# Side-chain swaps in a minibinder against chemotaxis protein CheW

Target, CheW: MQGTGFDQYIEFGIANEQYAIRIQDIHEIIKLQDITEIPNVLPYVRGVINLRGKIVPVISLRSLFRMEDQSYSKQTRIIVVHHKDEKIGIVVDRVNKVTTFSDIQPPPERVGGNEGHMFTGIGLTQSGLVGILQLDEVLLHEQE

Starting binder: SRRILRQLRREYLAAGMSEDEFRELERAFRRARRAYRRGDEREFLRFAGQFLSVIIRFWNRNEDDELDKISYRVELFVQ

The predicted pose of the binder on its target:
Amino acid sequence: MQGTGFDQYIEFGIANEQYAIRIQDIHEIIKLQDITEIPNVLPYVRGVINLRGKIVPVISLRSLFRMEDQSYSKQTRIIVVHHKDEKIGIVVDRVNKVTTFSDIQPPPERVGGNEGHMFTGIGLTQSGLVGILQLDEVLLHEQE
Amino acid sequence: SRRILRQLRREYLAAGMSEDEFRELERAFRRARRAYRRGDEREFLRFAGQFLSVIIRFWNRNEDDELDKISYRVELFVQ
């Protein structure tokens, strides 16, 4: 069970909600670059980016979480995670900080309007709740 | 490697990172690399997190579009 005092997370925001991914799952964090759209792919797949000659698919958590689309900003980042043998980019509105959680609760049945199985836990902080993503569920979003 | 750090220093200071911020980043980088070579995953992640924290704080205090050269990449530590 990760989530003790030595596990570190990247906290990031989408709209008014905060989420987190373990640092060990992160390959790279970059500023937004042009995303080449690919027709007839899964609805939450925005397209691909070229990372030094490698083609990396990029997904929108806003689309996955059924949030309204929003124009990108100067704070927009792509968090590239390593999942199995592949790299996948995740577009987020902003990256807040590296943090730890002293208190992690099991996710409830729903988190911010999403199924609780999309999360491994809820980090409790003085500034609010942080949804810790279950990457296996987020990146295998084909059952909907 | 010393070449990687010299390149990062030049680019990051030119982007507006202070000398003190870069020293913090440099210390974290060296400690993370040392931990990686020892196979100490826990310490590696701790210091990689410190490295990343400097970058995120720098990003968040700057509104300039010219910060695109400052990034986090795990491969920096395995050279």

All structures and binding outcomes described here were computed rather than measured.

## R42V and D65E

Binder Arg42, in helix 3, grazed target Phe6, and binder Asp65, in a loop, rested against target Lys74. Together, R42V and D65E left the predicted hold on the target about as it was in the parent sequence, meaning the best design so far. Neither new residue kept a steady contact, suggesting that both original contacts were dispensable. The parent was retained.

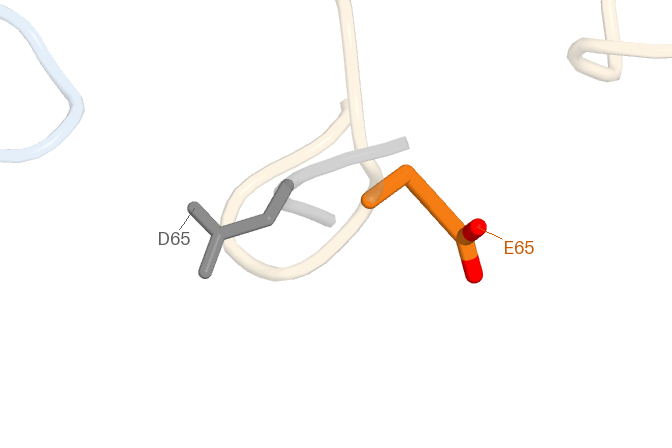
D65E, with the old binder overlaid on the new pose: old side chain gray, new orange, and no target residue (blue in other close-ups) near enough to draw. The close-ups each come from a single predicted structure, whose polar contacts are dashed; a bond that most other predictions lack is treated as absent in the text.

## N60S and D65R

Binder Asn60, in helix 3, hydrogen-bonded to the backbone of target Val95 and Asn96, while Asp65 met target Lys74. N60S with D65R rendered the binder far less potent in prediction. Both positions lost their contacts, and binder Ser53 left target Val98. Serine may have been too short, or arginine repelled by nearby lysines; this mutant could not separate the two.

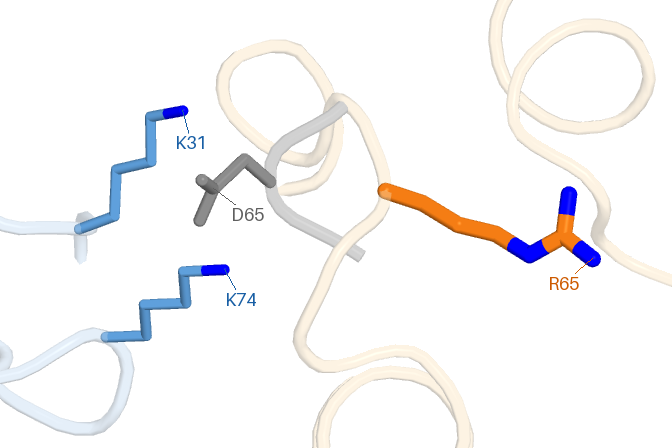
D65R with target Lys31 and Lys74.

## L45K

Binder Leu45, in helix 3, lay against target Gln24 and made a backbone hydrogen bond to Gln8. The L45K mutant was compared with the parent sequence, and its predicted binding was judged worse. Lysine kept both interactions, but binder Tyr72 lost target Ile26, so the cost may have been indirect.

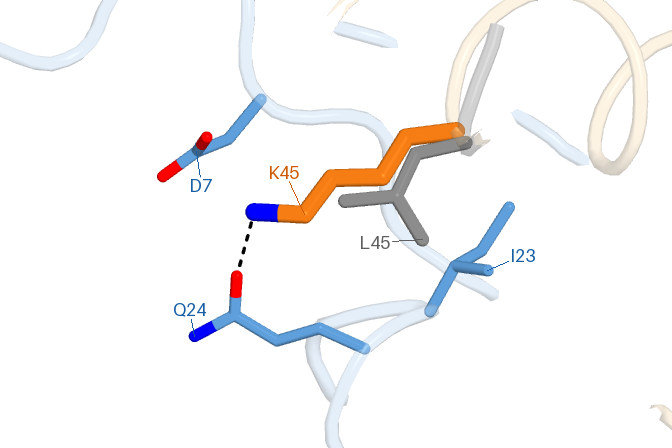
L45K with target Asp7, Ile23 and Gln24.

## R42V

Binder Arg42, which brushed target Phe6, was next swapped alone. With R42V, predicted binding stayed put. Valine made no lasting contact. Elsewhere, binder Asp64 gained a salt bridge to target Lys74 and binder Ser71 reached target Ile30, while the links from binder Arg46 to target Gln8 and from the Val74 side chain to target His27 lapsed. These shifts may have offset one another, and the parent stayed.

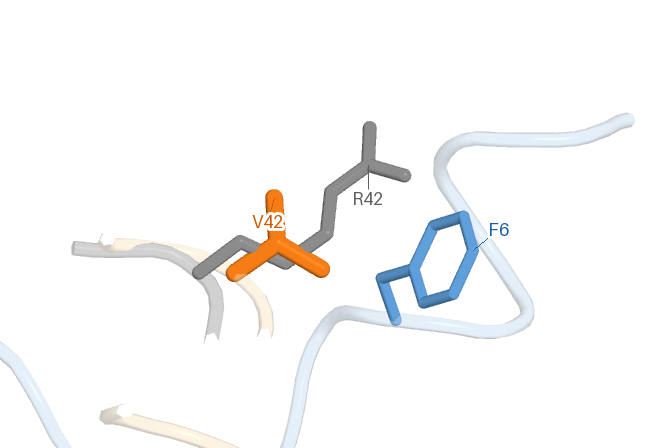
R42V with target Phe6.

## D65E and V74M

Binder Asp65 touched target Lys74, and the binder's loop residue Val74 met target His27 through both side-chain packing and a backbone hydrogen bond. The D65E and V74M mutant was predicted to perform on a par with the parent sequence, which was kept. Glu65 lost its contact and Met74 retained only the hydrogen bond, suggesting that the backbone pairing mattered more than valine's packing.

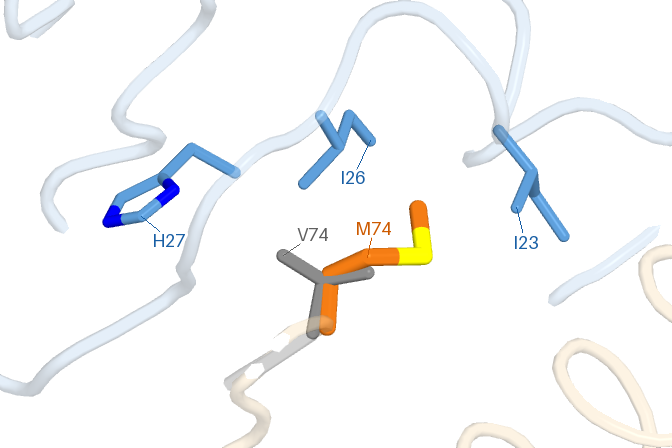
V74M with target Ile23, Ile26 and His27.

## L52A

Binder Leu52, in helix 3, sat against a hydrophobic patch of target Ile10, Ile29 and Val98. L52A left the predicted hold far tighter. Alanine only skimmed target Ile10, Ile23 and Val98, but binder Tyr72 gained packing against target Ile23 and Ile29. Leucine had probably crowded the patch, and trimming it let the aromatic ring settle in. This mutant became the parent sequence.

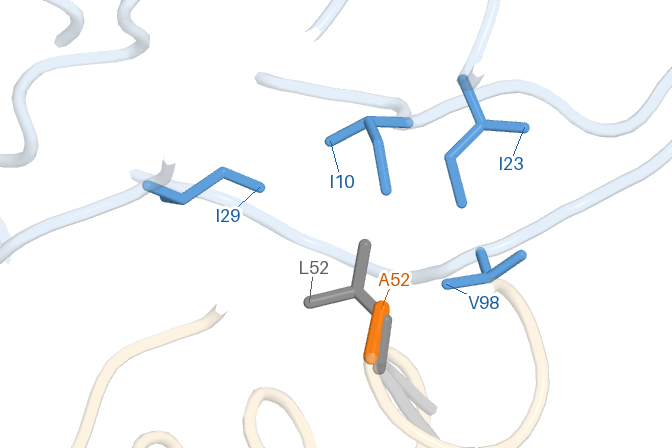
L52A with target Ile10, Ile23, Ile29 and Val98.

## N60T

Binder Asn60 hydrogen-bonded to the target backbone at Val95 and Asn96. N60T rendered the binder far less potent in prediction. Threonine merely grazed target Asn96 and formed neither bond. Like serine earlier, it offered a short hydroxyl side chain, which apparently could not replace the reach and geometry of asparagine's amide.

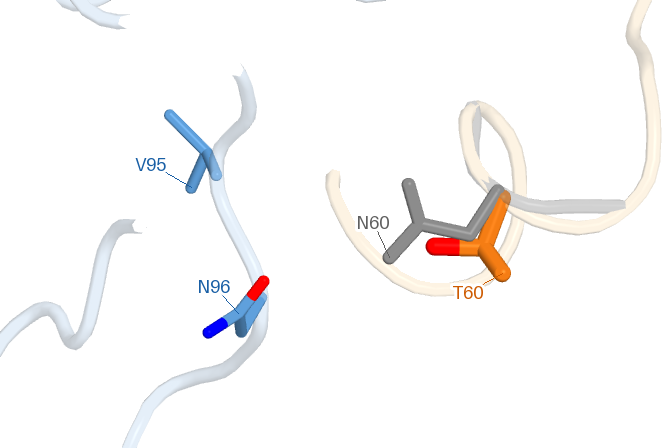
N60T with target Val95 and Asn96.

## Y72W

The binder's loop residue Tyr72 nestled against target Ile23, Ile26 and Ile29, and paired with the Ile29 backbone. Against the parent sequence, the predicted binding of Y72W was judged far worse. Tryptophan kept the backbone bond and touched Ile23 and Ile26, but traded its packing with Ile29 for Glu28. The larger ring probably fitted the site poorly despite being hydrophobic.

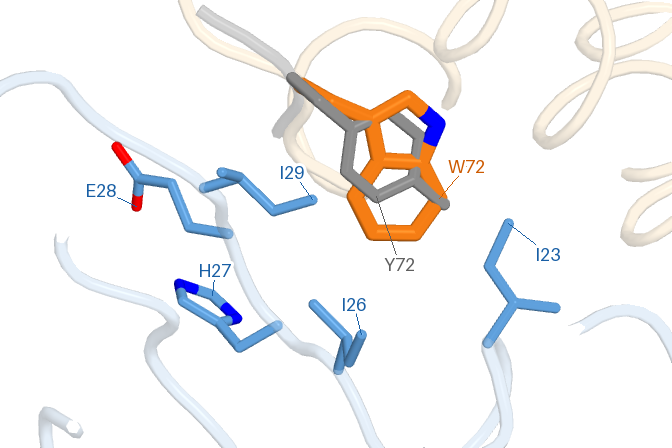
Y72W with target Ile23, Ile26, His27, Glu28 and Ile29.

## Y72R

Binder Tyr72 again started among the target's isoleucines. With Y72R, predicted binding went down sharply. The mutant could not be placed reliably on the target, so its contacts were unknown. A flexible, charged side chain would be expected to suit this nonpolar site badly.

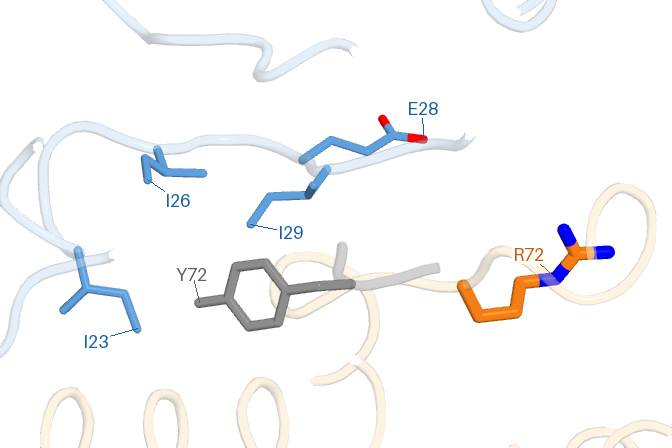
Y72R overlaid on the parent's pose, with target Ile23, Ile26, Glu28 and Ile29.

## L45M and R73H

Binder Leu45 contacted target Gln8 and Gln24; the binder's loop residue Arg73 lay against target Glu28 and the like-charged Arg52. The L45M and R73H mutant was predicted to perform worse than the parent sequence. Methionine preserved leucine's contacts, histidine kept only Glu28, and binder Tyr72 lost target Ile23. Any relief of repulsion was apparently outweighed by lost packing, though neither swap could be blamed alone.

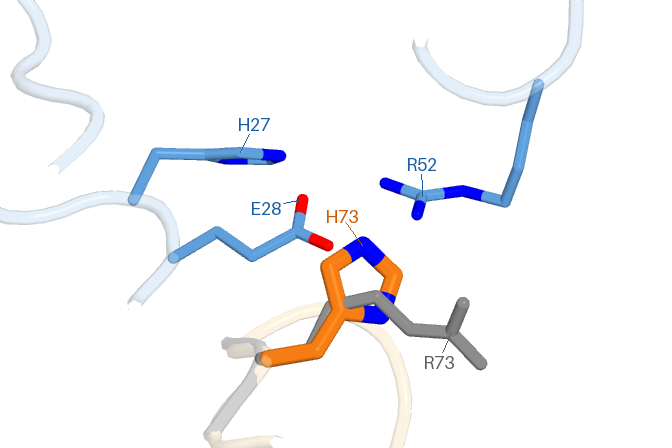
R73H with target His27, Glu28 and Arg52.

## Y72N and R73Y

Binder Tyr72 occupied the isoleucine patch, and Arg73 flanked target Glu28 and Arg52. Y72N with R73Y left the predicted hold far looser. Asn72 hydrogen-bonded to target Arg52 instead, while Tyr73 only skimmed target Ile10 and Ile26. Binder Val74 lost its backbone bond to target His27, and binder Glu75 approached the like-charged target Glu28. The loop seemed to have slipped out of register.

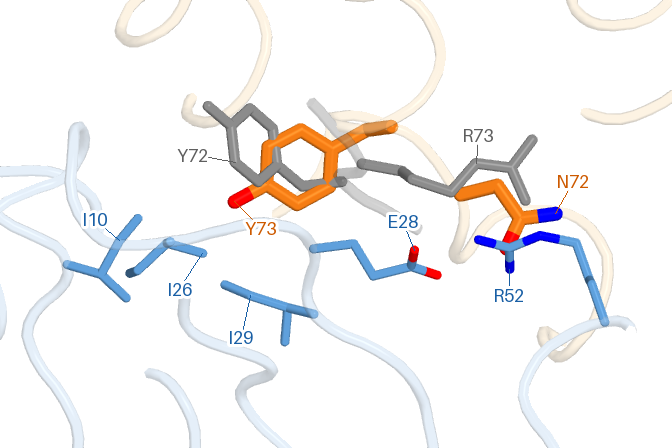
Y72N and R73Y, with the old binder overlaid on the new pose, beside target Ile10, Ile26, Glu28, Ile29 and Arg52.

## L67F

The binder's loop residue Leu67 lightly touched target Lys31. L67F rendered the binder neither more nor less potent in prediction, and the parent stayed. Phenylalanine made the same glancing contact, suggesting room for bulk but little to gain from it.

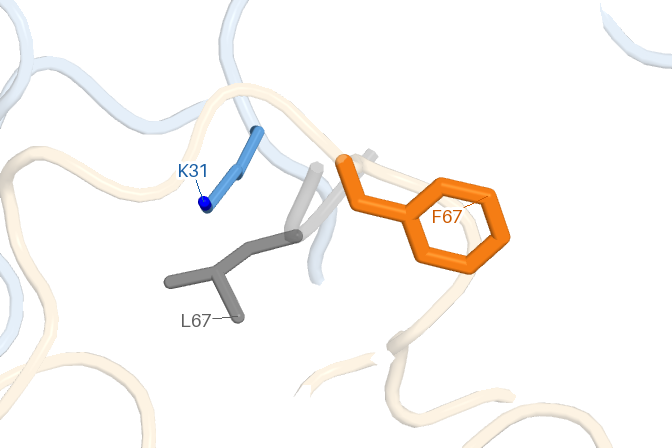
L67F with target Lys31.

## L67V and V74N

Binder Leu67 grazed target Lys31, and binder Val74 packed and paired with target His27. The predicted binding of the L67V and V74N mutant was judged far worse than the parent's. Yet Asn74 kept both interactions, and binder Val67 and Asp68 gained packing against target Lys31. The contacts did not explain the loss, and neither swap was isolated.

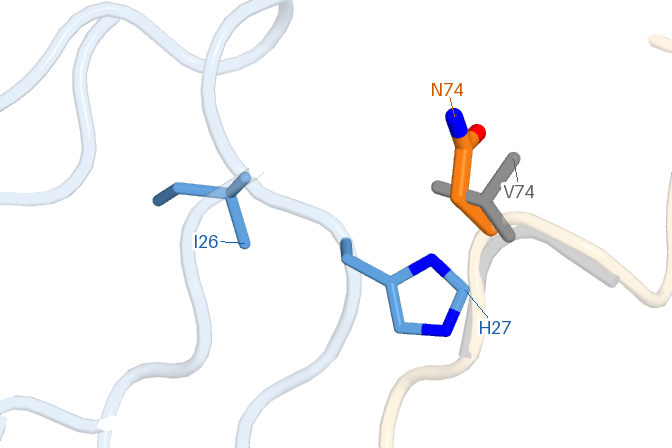
V74N with target Ile26 and His27.

## L67Q

Binder Leu67 had only its slight contact with target Lys31. With L67Q, predicted binding stayed put, and the parent was retained. Glutamine brushed the same lysine, so this position apparently did not need to be hydrophobic.

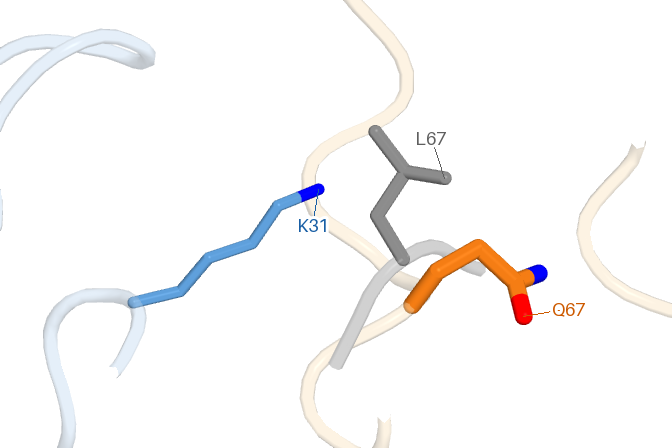
L67Q with target Lys31.

## D65S and D68E

In the binder's loop, Asp65 now only skimmed target Lys31 and Lys74, while Asp68 formed a salt bridge with Lys31. The D65S and D68E mutant was predicted to perform worse than the parent sequence. Ser65 grazed target Lys31, and Glu68 grazed Lys31 and Leu32 without the bridge. Binder Trp59 and Glu63 gained contacts, but Tyr72 lost its packing with target Ile29, as did Val74 with target His27. The pair may have displaced the loop, even though position 68 kept its charge.

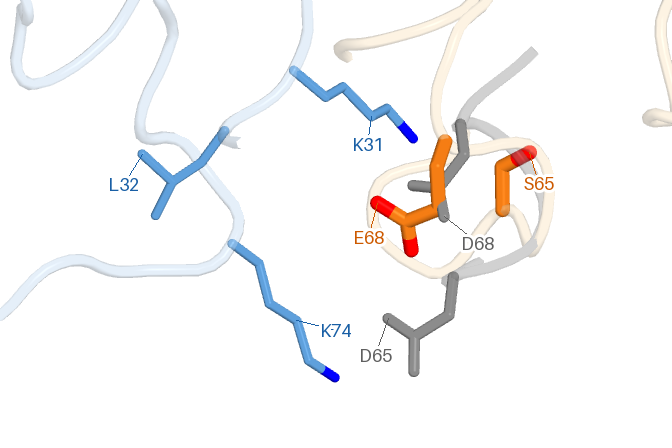
D65S and D68E with target Lys31, Leu32 and Lys74.

## S53D

Binder Ser53, in helix 3, rested against target Val98. S53D left the predicted hold looser. Aspartate kept the contact, but probably paid a price for shedding water from its charge beside a nonpolar side chain.

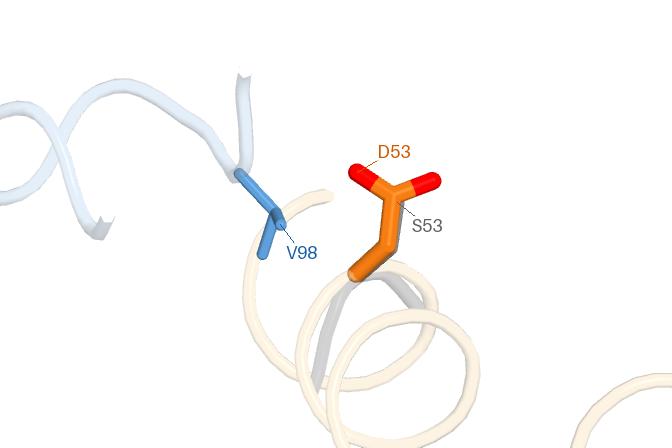
S53D with target Val98.

## E63K and E75R

In the binder's loop, Glu63 brushed target Lys74, while Glu75 lay against target His27 and formed a salt bridge with Arg52. E63K with E75R rendered the binder far less potent in prediction. Lys63 grazed target Gln75, and Arg75 held no steady contact. Binder Tyr72 also lost target Ile23, and binder Arg73 left target Arg52. The broken salt bridge was a plausible cause, although both charges were reversed together.

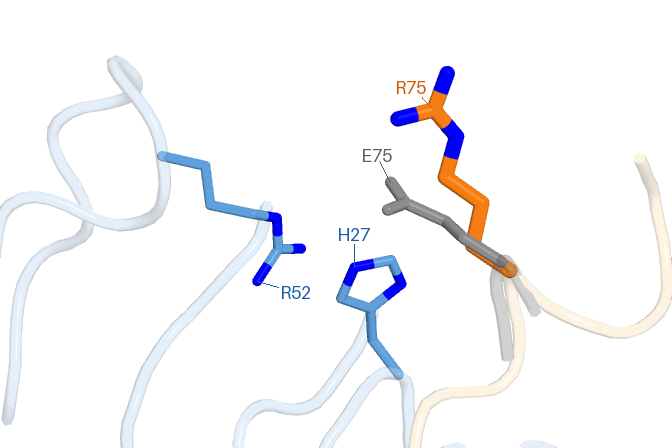
E75R with target His27 and Arg52.

## K69N and I70V

The binder's loop residues Lys69 and Ile70 had no sustained contact with the target. Against the parent sequence, the predicted binding of the K69N and I70V mutant was judged better, and both swaps were carried forward. Neither new residue engaged the target, but binder Trp59 gained packing against target Lys31. The benefit was presumably indirect, perhaps through loop shape, and could not be assigned to either swap.

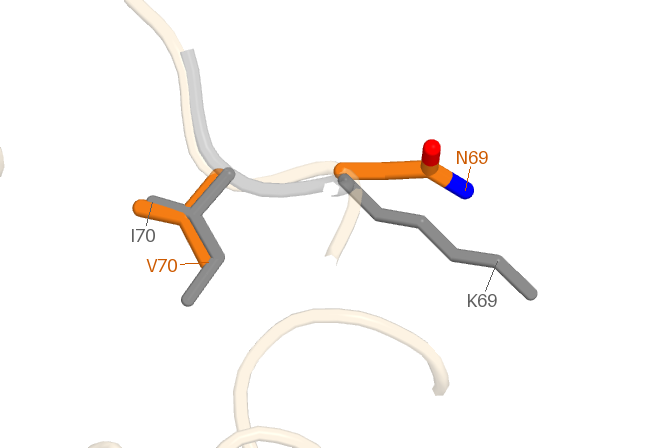
K69N and I70V, with no target residue near enough to draw.

## The resulting design

The best design combined L52A, K69N and I70V. It was predicted to bind far better than the starting binder, with a confidently modelled interface.

Final binder: SRRILRQLRREYLAAGMSEDEFRELERAFRRARRAYRRGDEREFLRFAGQFASVIIRFWNRNEDDELDNVSYRVELFVQ

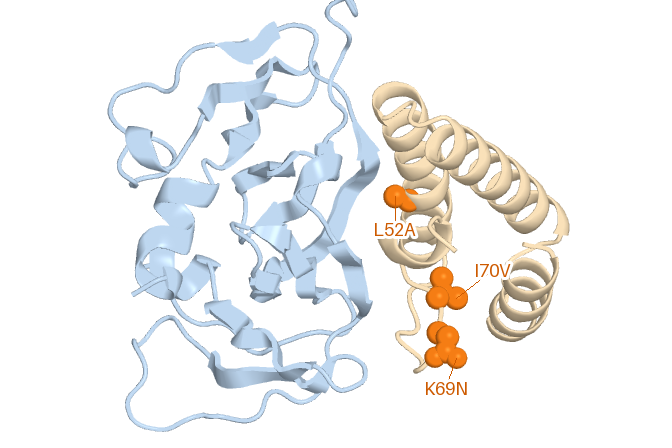
The final complex, with CheW pale blue, the binder pale orange, and side chains that differ from the start as orange spheres.

## What CheW wanted from a binder

The predictions favored tyrosine at binder position 72, against target Ile23, Ile26 and Ile29, with a small alanine at 52 apparently making room. They also favored asparagine at 60, bonding to the target backbone at Val95 and Asn96, and serine over aspartate at 53, beside target Val98. Binder Ile56, against target Val95 and Lys97, and Trp59, against target Ile29, Lys31 and Arg77, added packing but were never swapped.

Along the binder's loop, favored designs kept backbone pairing from positions 72 and 74 to target Ile29 and His27, and salt bridges from Asp68 and Glu75 to target Lys31 and Arg52. Leu45 and Arg73 also seemed worth keeping, though the evidence for Arg73 and the bridges came from paired swaps. Positions 42, 65 and 67 tolerated some substitutions without predicted gain.

The predictions disfavored crowding the hydrophobic patch, putting a larger ring or a charge at 72, shortening the side chain at 60, and placing an acid beside target Val98.